# A nanobody against a DsrE family protein

The starting design is a nanobody that sits against a mostly helical patch of a DsrE family protein from Campylobacterota. All structures and binding effects here are computed predictions; none was measured.

Target sequence: MILFIFNNQPYDGGDKTYNALRLAKSLHVKGEKVKIFLMSDAVDMAREATQKPDFYDYDLVAMLKELFMDGIALGVCGTCMTRCGIHKNQPYFDENIKGTMGMLTEWSIEAEKILTF

Starting nanobody: QVQLVESGGGLVQAGGSLRLSCAASGRTGYIFAMGWFRQAQGKEREFVATIRIFLEKTYYTNSVKGRFTISRDDATNTVYLQMNSLKPEDTAIYYCAARVSVTRYDDSPPELYDYWGQGTQVTVSS

Predicted complex (target, then binder):
């Protein structure tokens, strides 16, 4: 299993999150088991309130949702909902994606590779 | 705004082949899926094929499986429909469609598609 840990704000003007999602997709379609965990400011990518800004060419929230609907396990730091990102206290787009430090711990032990972004 | 332009329609003999093209322009980076629908005279618009842009997965209606192939050129934002072993029943106006919403995983409902081309006529003679 390959674990992706996202920390960066999704629409920070860079392409780190975009390229990480592309790598996660590429591994997934090749049959690798991929899990994605969002923490810190990256939790904004899972919030209902987050919309693609005009300056950005790609809908990162839609890309994440598509990977999730295609069967990638997704965990989003539950305690970060009130503390992190510019959309603090806004709900995530799915109630079943809330993750815990316990989940992150178990996924980190299970993983053969851990990639952080 | 996304704009879709179809080409490649025409008249072909039964058993023949035809390739449709759909060029996408404008703000294409948030397109979730592109696909083809068709409408025969006096019938409702029906799903033919779709390609998921990010996942690169393809889906087909049962009546075209094994005969039609949808593909995409990333460099030109163009989607193709290769139609082989054509039958008179394939005669219709073929519409390119693009979807930006990720609200449902199903690709067949036309109401999920946000942008439409003008259509191209395909006529298959016996």
């Amino acid at each position: 299993m390959i674990l992706f840990i996202f920390n960066n704000q999704p629409y920070d003007g860079g392409d780190k999150t975009y390229n990480a999602l592309r790598l996660a997709k590429s591994l997934h379609v090749k049959g690798e088991k991929v899990k994605i965990f969002l923490m810190s400011d990256a939790v904004d990518m899972a919030r209902e309130a987050t919309q693609k800004p005009d300056f950005y060419d790609y809908d990162l929230v839609a890309m994440l949702k598509e990977l999730f609907m295609d069967g990638i396990a997704l965990g989003v730091c539950g305690t970060c909902m009130t503390r992190c990102g510019i959309h603090k206290n806004q709900p995530y787009f799915d109630e079943n994606i809330k993750g815990t430090m316990g989940m992150l711990t178990e996924w980190s032990i299970e993983a053969e590779k851990i990639l952080t972004f | 705004q996304v704009q879709l332009v179809e080409s490649g329609g025409g008249l072909v003999q039964a058993g023949g082949s035809l390739r449709l093209s759909c060029a996408a322009s404008g703000r294409t980076g948030y397109i979730f899926a592109m696909g083809w629908f068709r409408q025969a005279q006096g019938k409702e618009r029906e799903f033919v094929a779709t390609i998921r842009i990010f996942l690169e997965k393809t889906y087909y209606t049962n009546s075209v499986k094994g005969r039609f192939t949808i593909s995409r050129d990333d460099a030109t934002n163009t989607v193709y429909l290769q139609m082989n072993s054509l039958k008179p029943e394939d005669t219709a106006i073929y519409y390119c469609a693009a979807r930006v919403s990720v609200t449902r995983y199903d690709d067949s409902p036309p109401e999920l598609y946000d942008y439409w081309g003008q259509g191209t006529q395909v006529t298959v003679s016996s």

Numbering is sequential along each chain, without an antibody scheme. In the binder's CDR2, Phe54 and Leu55 lie against the target's helices, while Glu56 and Lys57 form salt bridges with target Lys25 and Asp70, respectively. CDR1 reaches target Lys52, Asp54 and Glu66, and CDR3 meets target Ala62, Lys65, Met69 and Asp70. Every mutation is in the binder and is made on the best design so far.

## 1. Leu55→Thr

Leu55 in CDR2 rests against target Glu66 and Asp70. What happens with a smaller, polar threonine?

Prediction: Predicted affinity falls sharply, and the variant cannot be placed reliably on the target. Threonine may be too short and polar to cover the surface that leucine does.

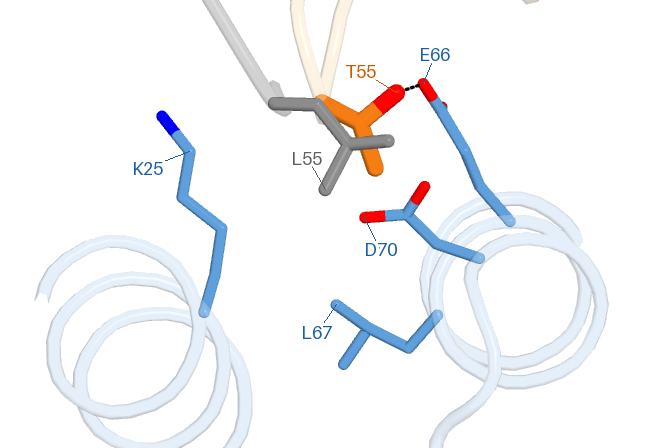
Leu55→Thr, with the old side chain in gray, the new one in orange, and target Lys25, Glu66, Leu67 and Asp70 in blue. Throughout, dashed lines are the polar contacts of just the one model drawn; the discussion ignores those that don't recur across predictions.

## 2. Leu55→Lys

Leu55's target neighbors, Glu66 and Asp70, are both acidic. How does a positive lysine fare between them?

Prediction: The mutation is predicted to weaken binding greatly. No convincing pose emerges, suggesting that a complementary charge cannot replace leucine's nonpolar contact.

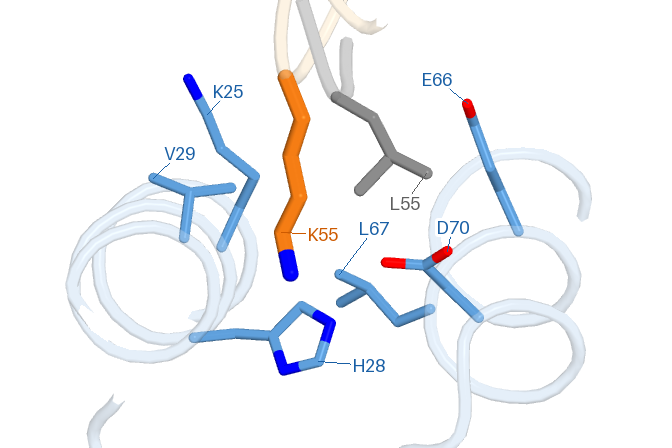
Leu55→Lys, overlaid on the earlier pose, near target Lys25, Glu66, Leu67 and Asp70.

## 3. Gly29→Asp

Gly29 in CDR1 only grazes target Asp57, Tyr58 and Asp59. What does an acidic side chain do here?

Prediction: Predicted binding is essentially unchanged, so glycine stays. Asp29 forms a salt bridge with target Lys52, but the cost of taking both charges out of water may cancel the benefit.

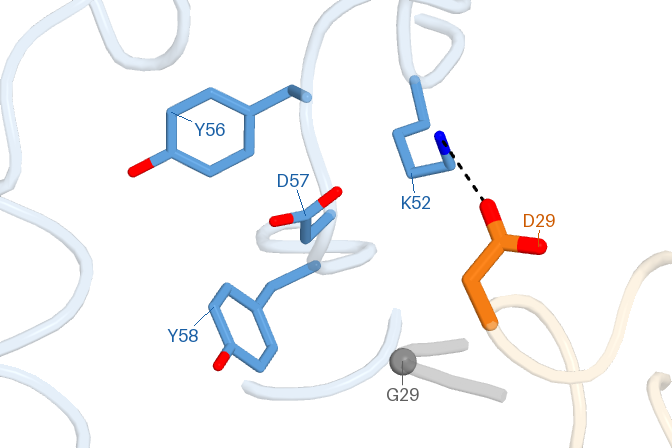
Gly29→Asp beside target Lys52, Tyr56, Asp57 and Tyr58.

## 4. Gly29→Pro

The same flexible glycine skims the target's loop from Asp57 to Asp59. What follows when it becomes a rigid proline?

Prediction: Predicted binding is improved, and this variant becomes the best design so far. Pro29 has no lasting target contact, but binder Tyr30 leaves target Lys52 to meet Ala62 and Met63 and hydrogen-bond with Glu66. Binder Phe54 loses touch with target Leu21. Proline probably acts indirectly, by shaping CDR1.

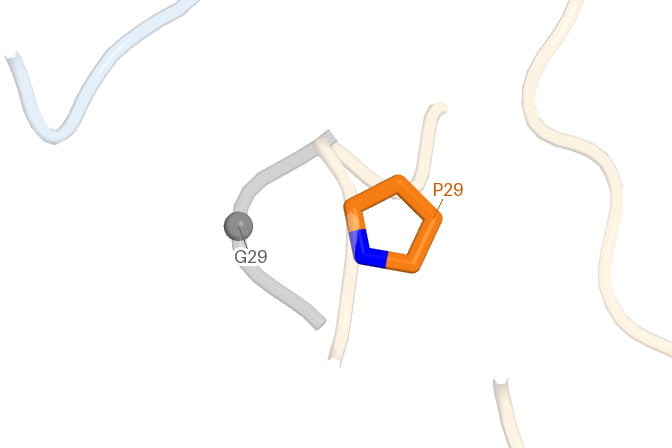
Gly29→Pro, with the old binder overlaid on the new pose and no target residue near enough to draw.

## 5. Tyr105→His

Tyr105 in CDR3 lies against target Met69 and Asp70 and hydrogen-bonds to the latter. Does a smaller ring matter?

Prediction: Predicted binding is about the same, and tyrosine is kept. His105 makes no consistent contact, while binder Arg104 settles against target Met69, perhaps compensating.

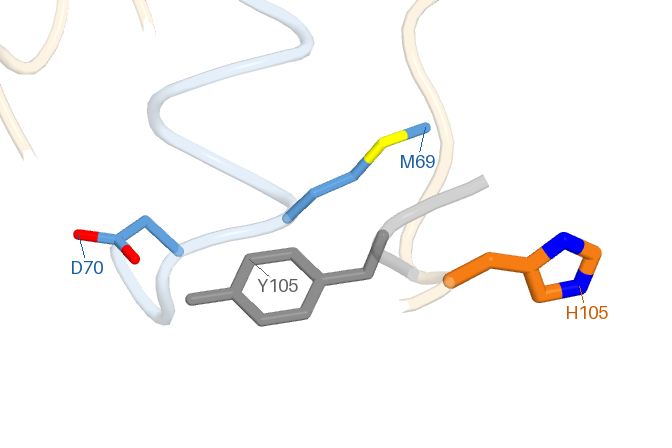
Tyr105→His beside target Met69 and Asp70.

## 6. Phe54→Arg

Phe54 in CDR2 nestles among target Lys25, Met63, Glu66 and Leu67, with a backbone hydrogen bond to Lys25. How does arginine compare?

Prediction: Arginine is predicted to impair binding severely, leaving no dependable pose. It likely forces a charge against the nonpolar side chains of target Met63 and Leu67.

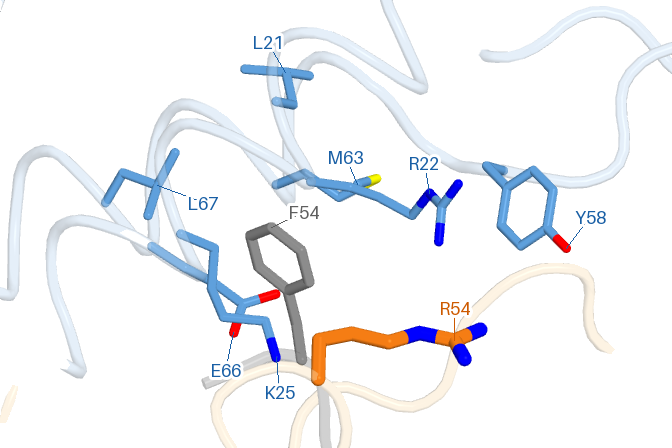
Phe54→Arg, overlaid on the earlier pose, among target Leu21, Lys25, Met63, Glu66 and Leu67.

## 7. Tyr30→Lys

Tyr30 in CDR1 now touches target Asp59, Ala62, Met63 and Glu66, hydrogen-bonding to Glu66. What does lysine do in this partly acidic setting?

Prediction: Predicted binding is reduced. Lys30 ends up against target Lys52, a like charge. Both repulsion and the loss of the ring's contacts may contribute.

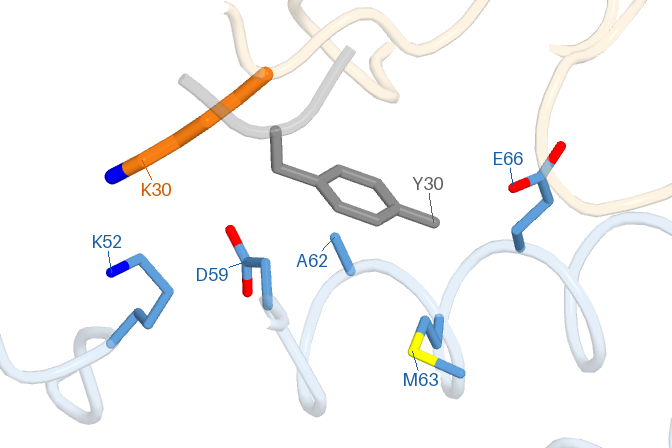
Tyr30→Lys with target Lys52, Asp59, Ala62, Met63 and Glu66.

## 8. Phe54→Asn

Phe54 still contacts target Lys25, Met63, Glu66 and Leu67. What is the effect of a small, neutral amide?

Prediction: Predicted affinity falls steeply, and the variant has no well-defined position on the target. Because asparagine is uncharged, the missing hydrophobic ring seems a likelier cause than charge.

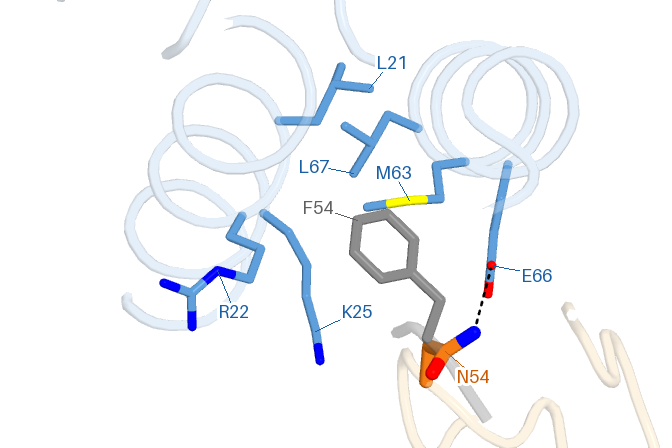
Phe54→Asn among target Leu21, Lys25, Met63, Glu66 and Leu67.

## 9. Tyr30→Thr

Tyr30 spans target Asp59, Ala62, Met63 and Glu66. What if it becomes threonine, which has a hydroxyl but no ring?

Prediction: The mutation is predicted to weaken binding. Thr30 reaches only target Asp59. Binder Phe32 picks up target Asp59 and Ala62, and binder Arg104 replaces Tyr105 against target Met69. Tyr105 also loses its hydrogen bond to target Asp70. These shifts apparently do not make up for the ring.

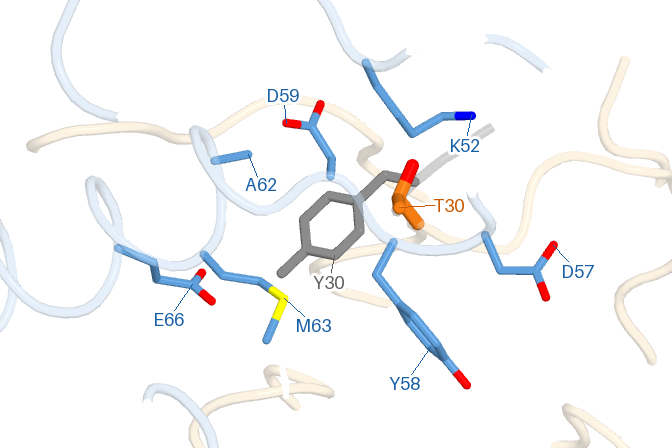
Tyr30→Thr with target Tyr58, Asp59, Ala62, Met63 and Glu66.

## 10. Ser101→Val

Ser101 in CDR3 has no persistent contact with the target. What does a nonpolar valine change?

Prediction: Predicted binding is effectively unchanged, and serine remains. Val101 does not engage the target either, which probably explains the result.

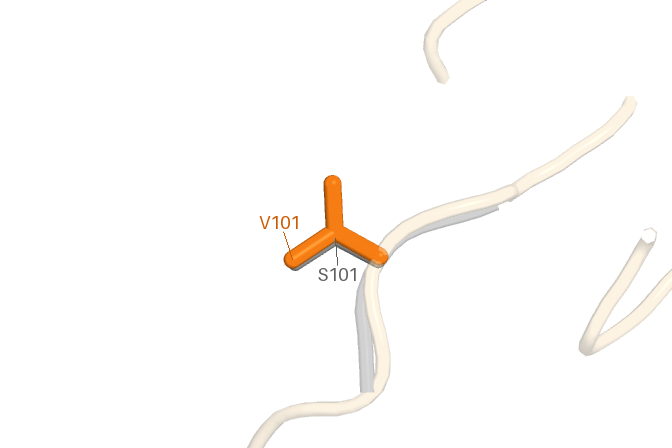
Ser101→Val, with no target residue close enough to show.

## 11. Phe32→Met

Phe32 in CDR1 leans on target Glu66. How does a flexible methionine fare in place of the ring?

Prediction: Predicted affinity rises, and Met32 joins Pro29 in the best design so far. It touches target Ala62 as well as Glu66. Binder Phe54 regains target Leu21, and binder Arg104 meets target Met69. Binder Tyr30 gains target Tyr58 while giving up Ala62, Met63 and the hydrogen bond to Glu66. The slimmer side chain may fit the helix better and let its neighbors resettle.

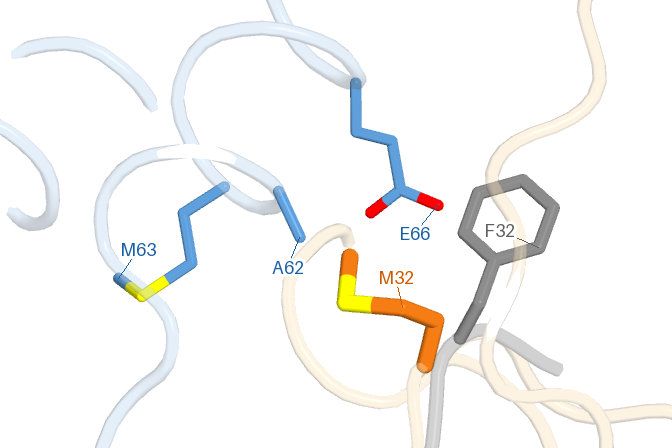
Phe32→Met beside target Ala62, Met63 and Glu66.

## 12. Tyr30→Lys

With Met32 present, Tyr30 lies against target Lys52, Tyr58 and Asp59. What does lysine do in this arrangement?

Prediction: Predicted binding is greatly reduced. Lys30 keeps only the contact with target Tyr58. A broad ring seems to suit both arrangements better than a narrow, charged chain.

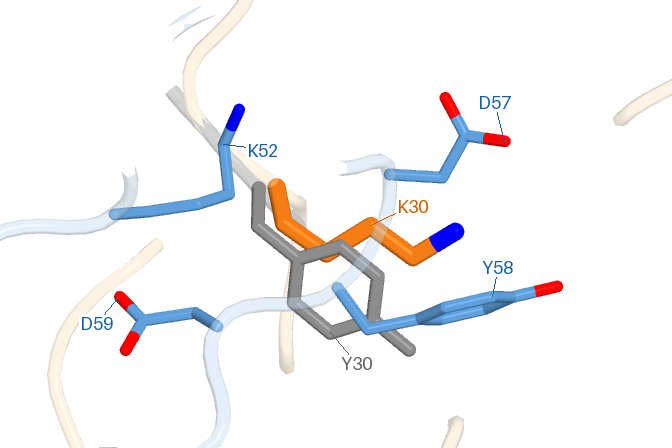
Tyr30→Lys with target Lys52, Asp57, Tyr58 and Asp59.

## 13. Arg52→Glu

The binder's Arg52, in CDR2, just brushes target Glu66. What comes of reversing its charge?

Prediction: The reversal is predicted to impair binding. Glu52 puts a negative charge near target Glu66, and the repulsion probably outweighs a new hydrogen bond between binder Thr28 and target Lys52.

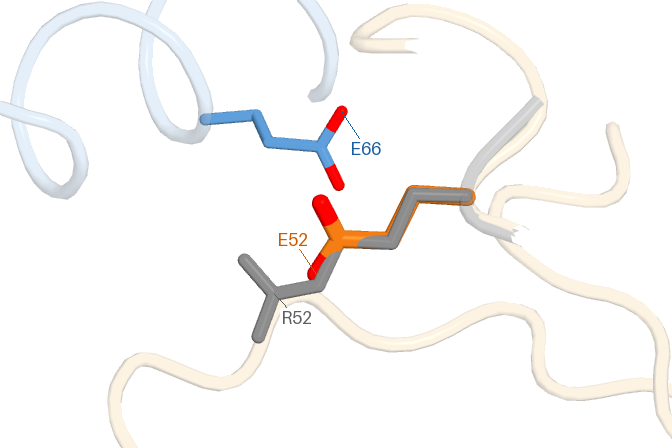
Arg52→Glu beside target Glu66.

## 14. Leu55→Asp

Leu55 still sits against target Glu66 and Asp70. How does aspartate, similar in shape but acidic, compare?

Prediction: Aspartate is predicted to weaken binding drastically, with no credible pose. It removes nonpolar surface and would likely repel both acidic neighbors.

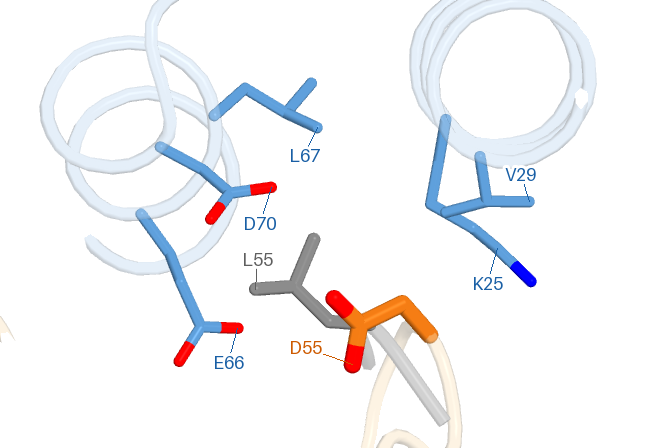
Leu55→Asp, overlaid on the earlier pose, near target Lys25, Val29, Glu66, Leu67 and Asp70.

## 15. Phe54→Met

Phe54 now fits among target Leu21, Lys25, Met63 and Leu67. What happens with methionine, another hydrophobic residue?

Prediction: Predicted affinity falls a long way, and the variant's placement becomes uncertain. Taken with arginine and asparagine, this suggests that the site needs the ring's size and flat shape as well as its hydrophobicity.

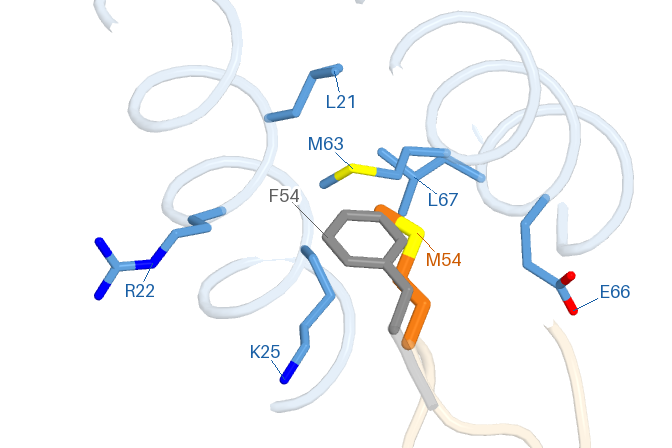
Phe54→Met among target Leu21, Lys25, Met63, Glu66 and Leu67.

## 16. Leu55→Lys

Leu55 touches target Glu66 and Asp70 as before. How does lysine fare with Pro29 and Met32 in place?

Prediction: Predicted binding is again greatly reduced, without a trustworthy pose. Neutral polar, acidic and basic replacements all fare poorly, pointing to leucine's nonpolar bulk as the likely requirement.

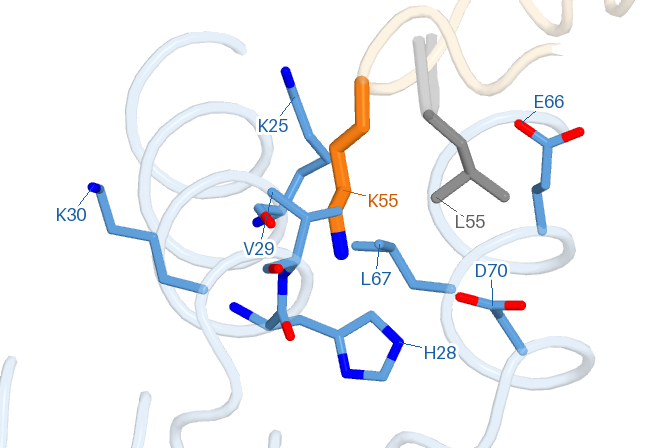
Leu55→Lys, overlaid on the earlier pose, near target Lys25, Val29, Glu66, Leu67 and Asp70.

## The final design and what the target favors

The best design overall carries Gly29→Pro and Phe32→Met. Its predicted binding is much improved over the start, and its interface is modelled with moderate confidence.

Final nanobody: QVQLVESGGGLVQAGGSLRLSCAASGRTPYIMAMGWFRQAQGKEREFVATIRIFLEKTYYTNSVKGRFTISRDDATNTVYLQMNSLKPEDTAIYYCAARVSVTRYDDSPPELYDYWGQGTQVTVSS

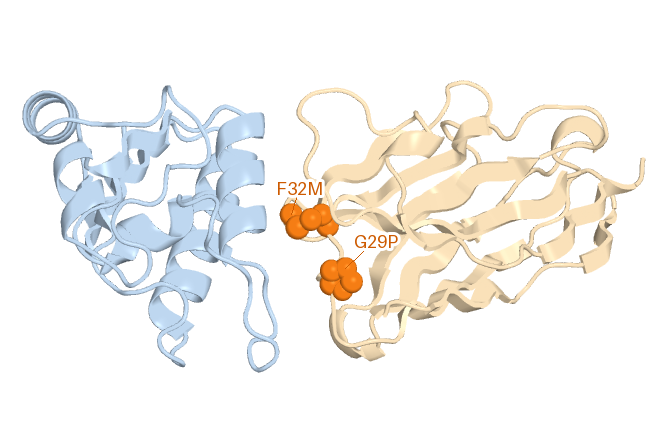
The final complex, with the target in pale blue, the binder in pale orange, and Pro29 and Met32 as orange spheres.

The predictions favor a hydrophobic core in CDR2: aromatic Phe54 against target Leu21, Lys25, Met63 and Leu67, and aliphatic Leu55 against target Glu66 and Asp70. In CDR1 they favor rigid Pro29, the ring of Tyr30 on target Lys52, Tyr58 and Asp59, and flexible Met32 on target Ala62 and Glu66.

Binder Glu56 and Lys57 supply salt bridges, and Val102 and Arg104 cover the area around target Met69, though no variant tests these positions. Binder positions 101 and 105 tolerate the mutations tried.

The predictions argue against replacing the rings at binder positions 30 and 54, placing an acid at 52, or putting a polar or charged residue at 55, even one whose charge complements the nearby target residues.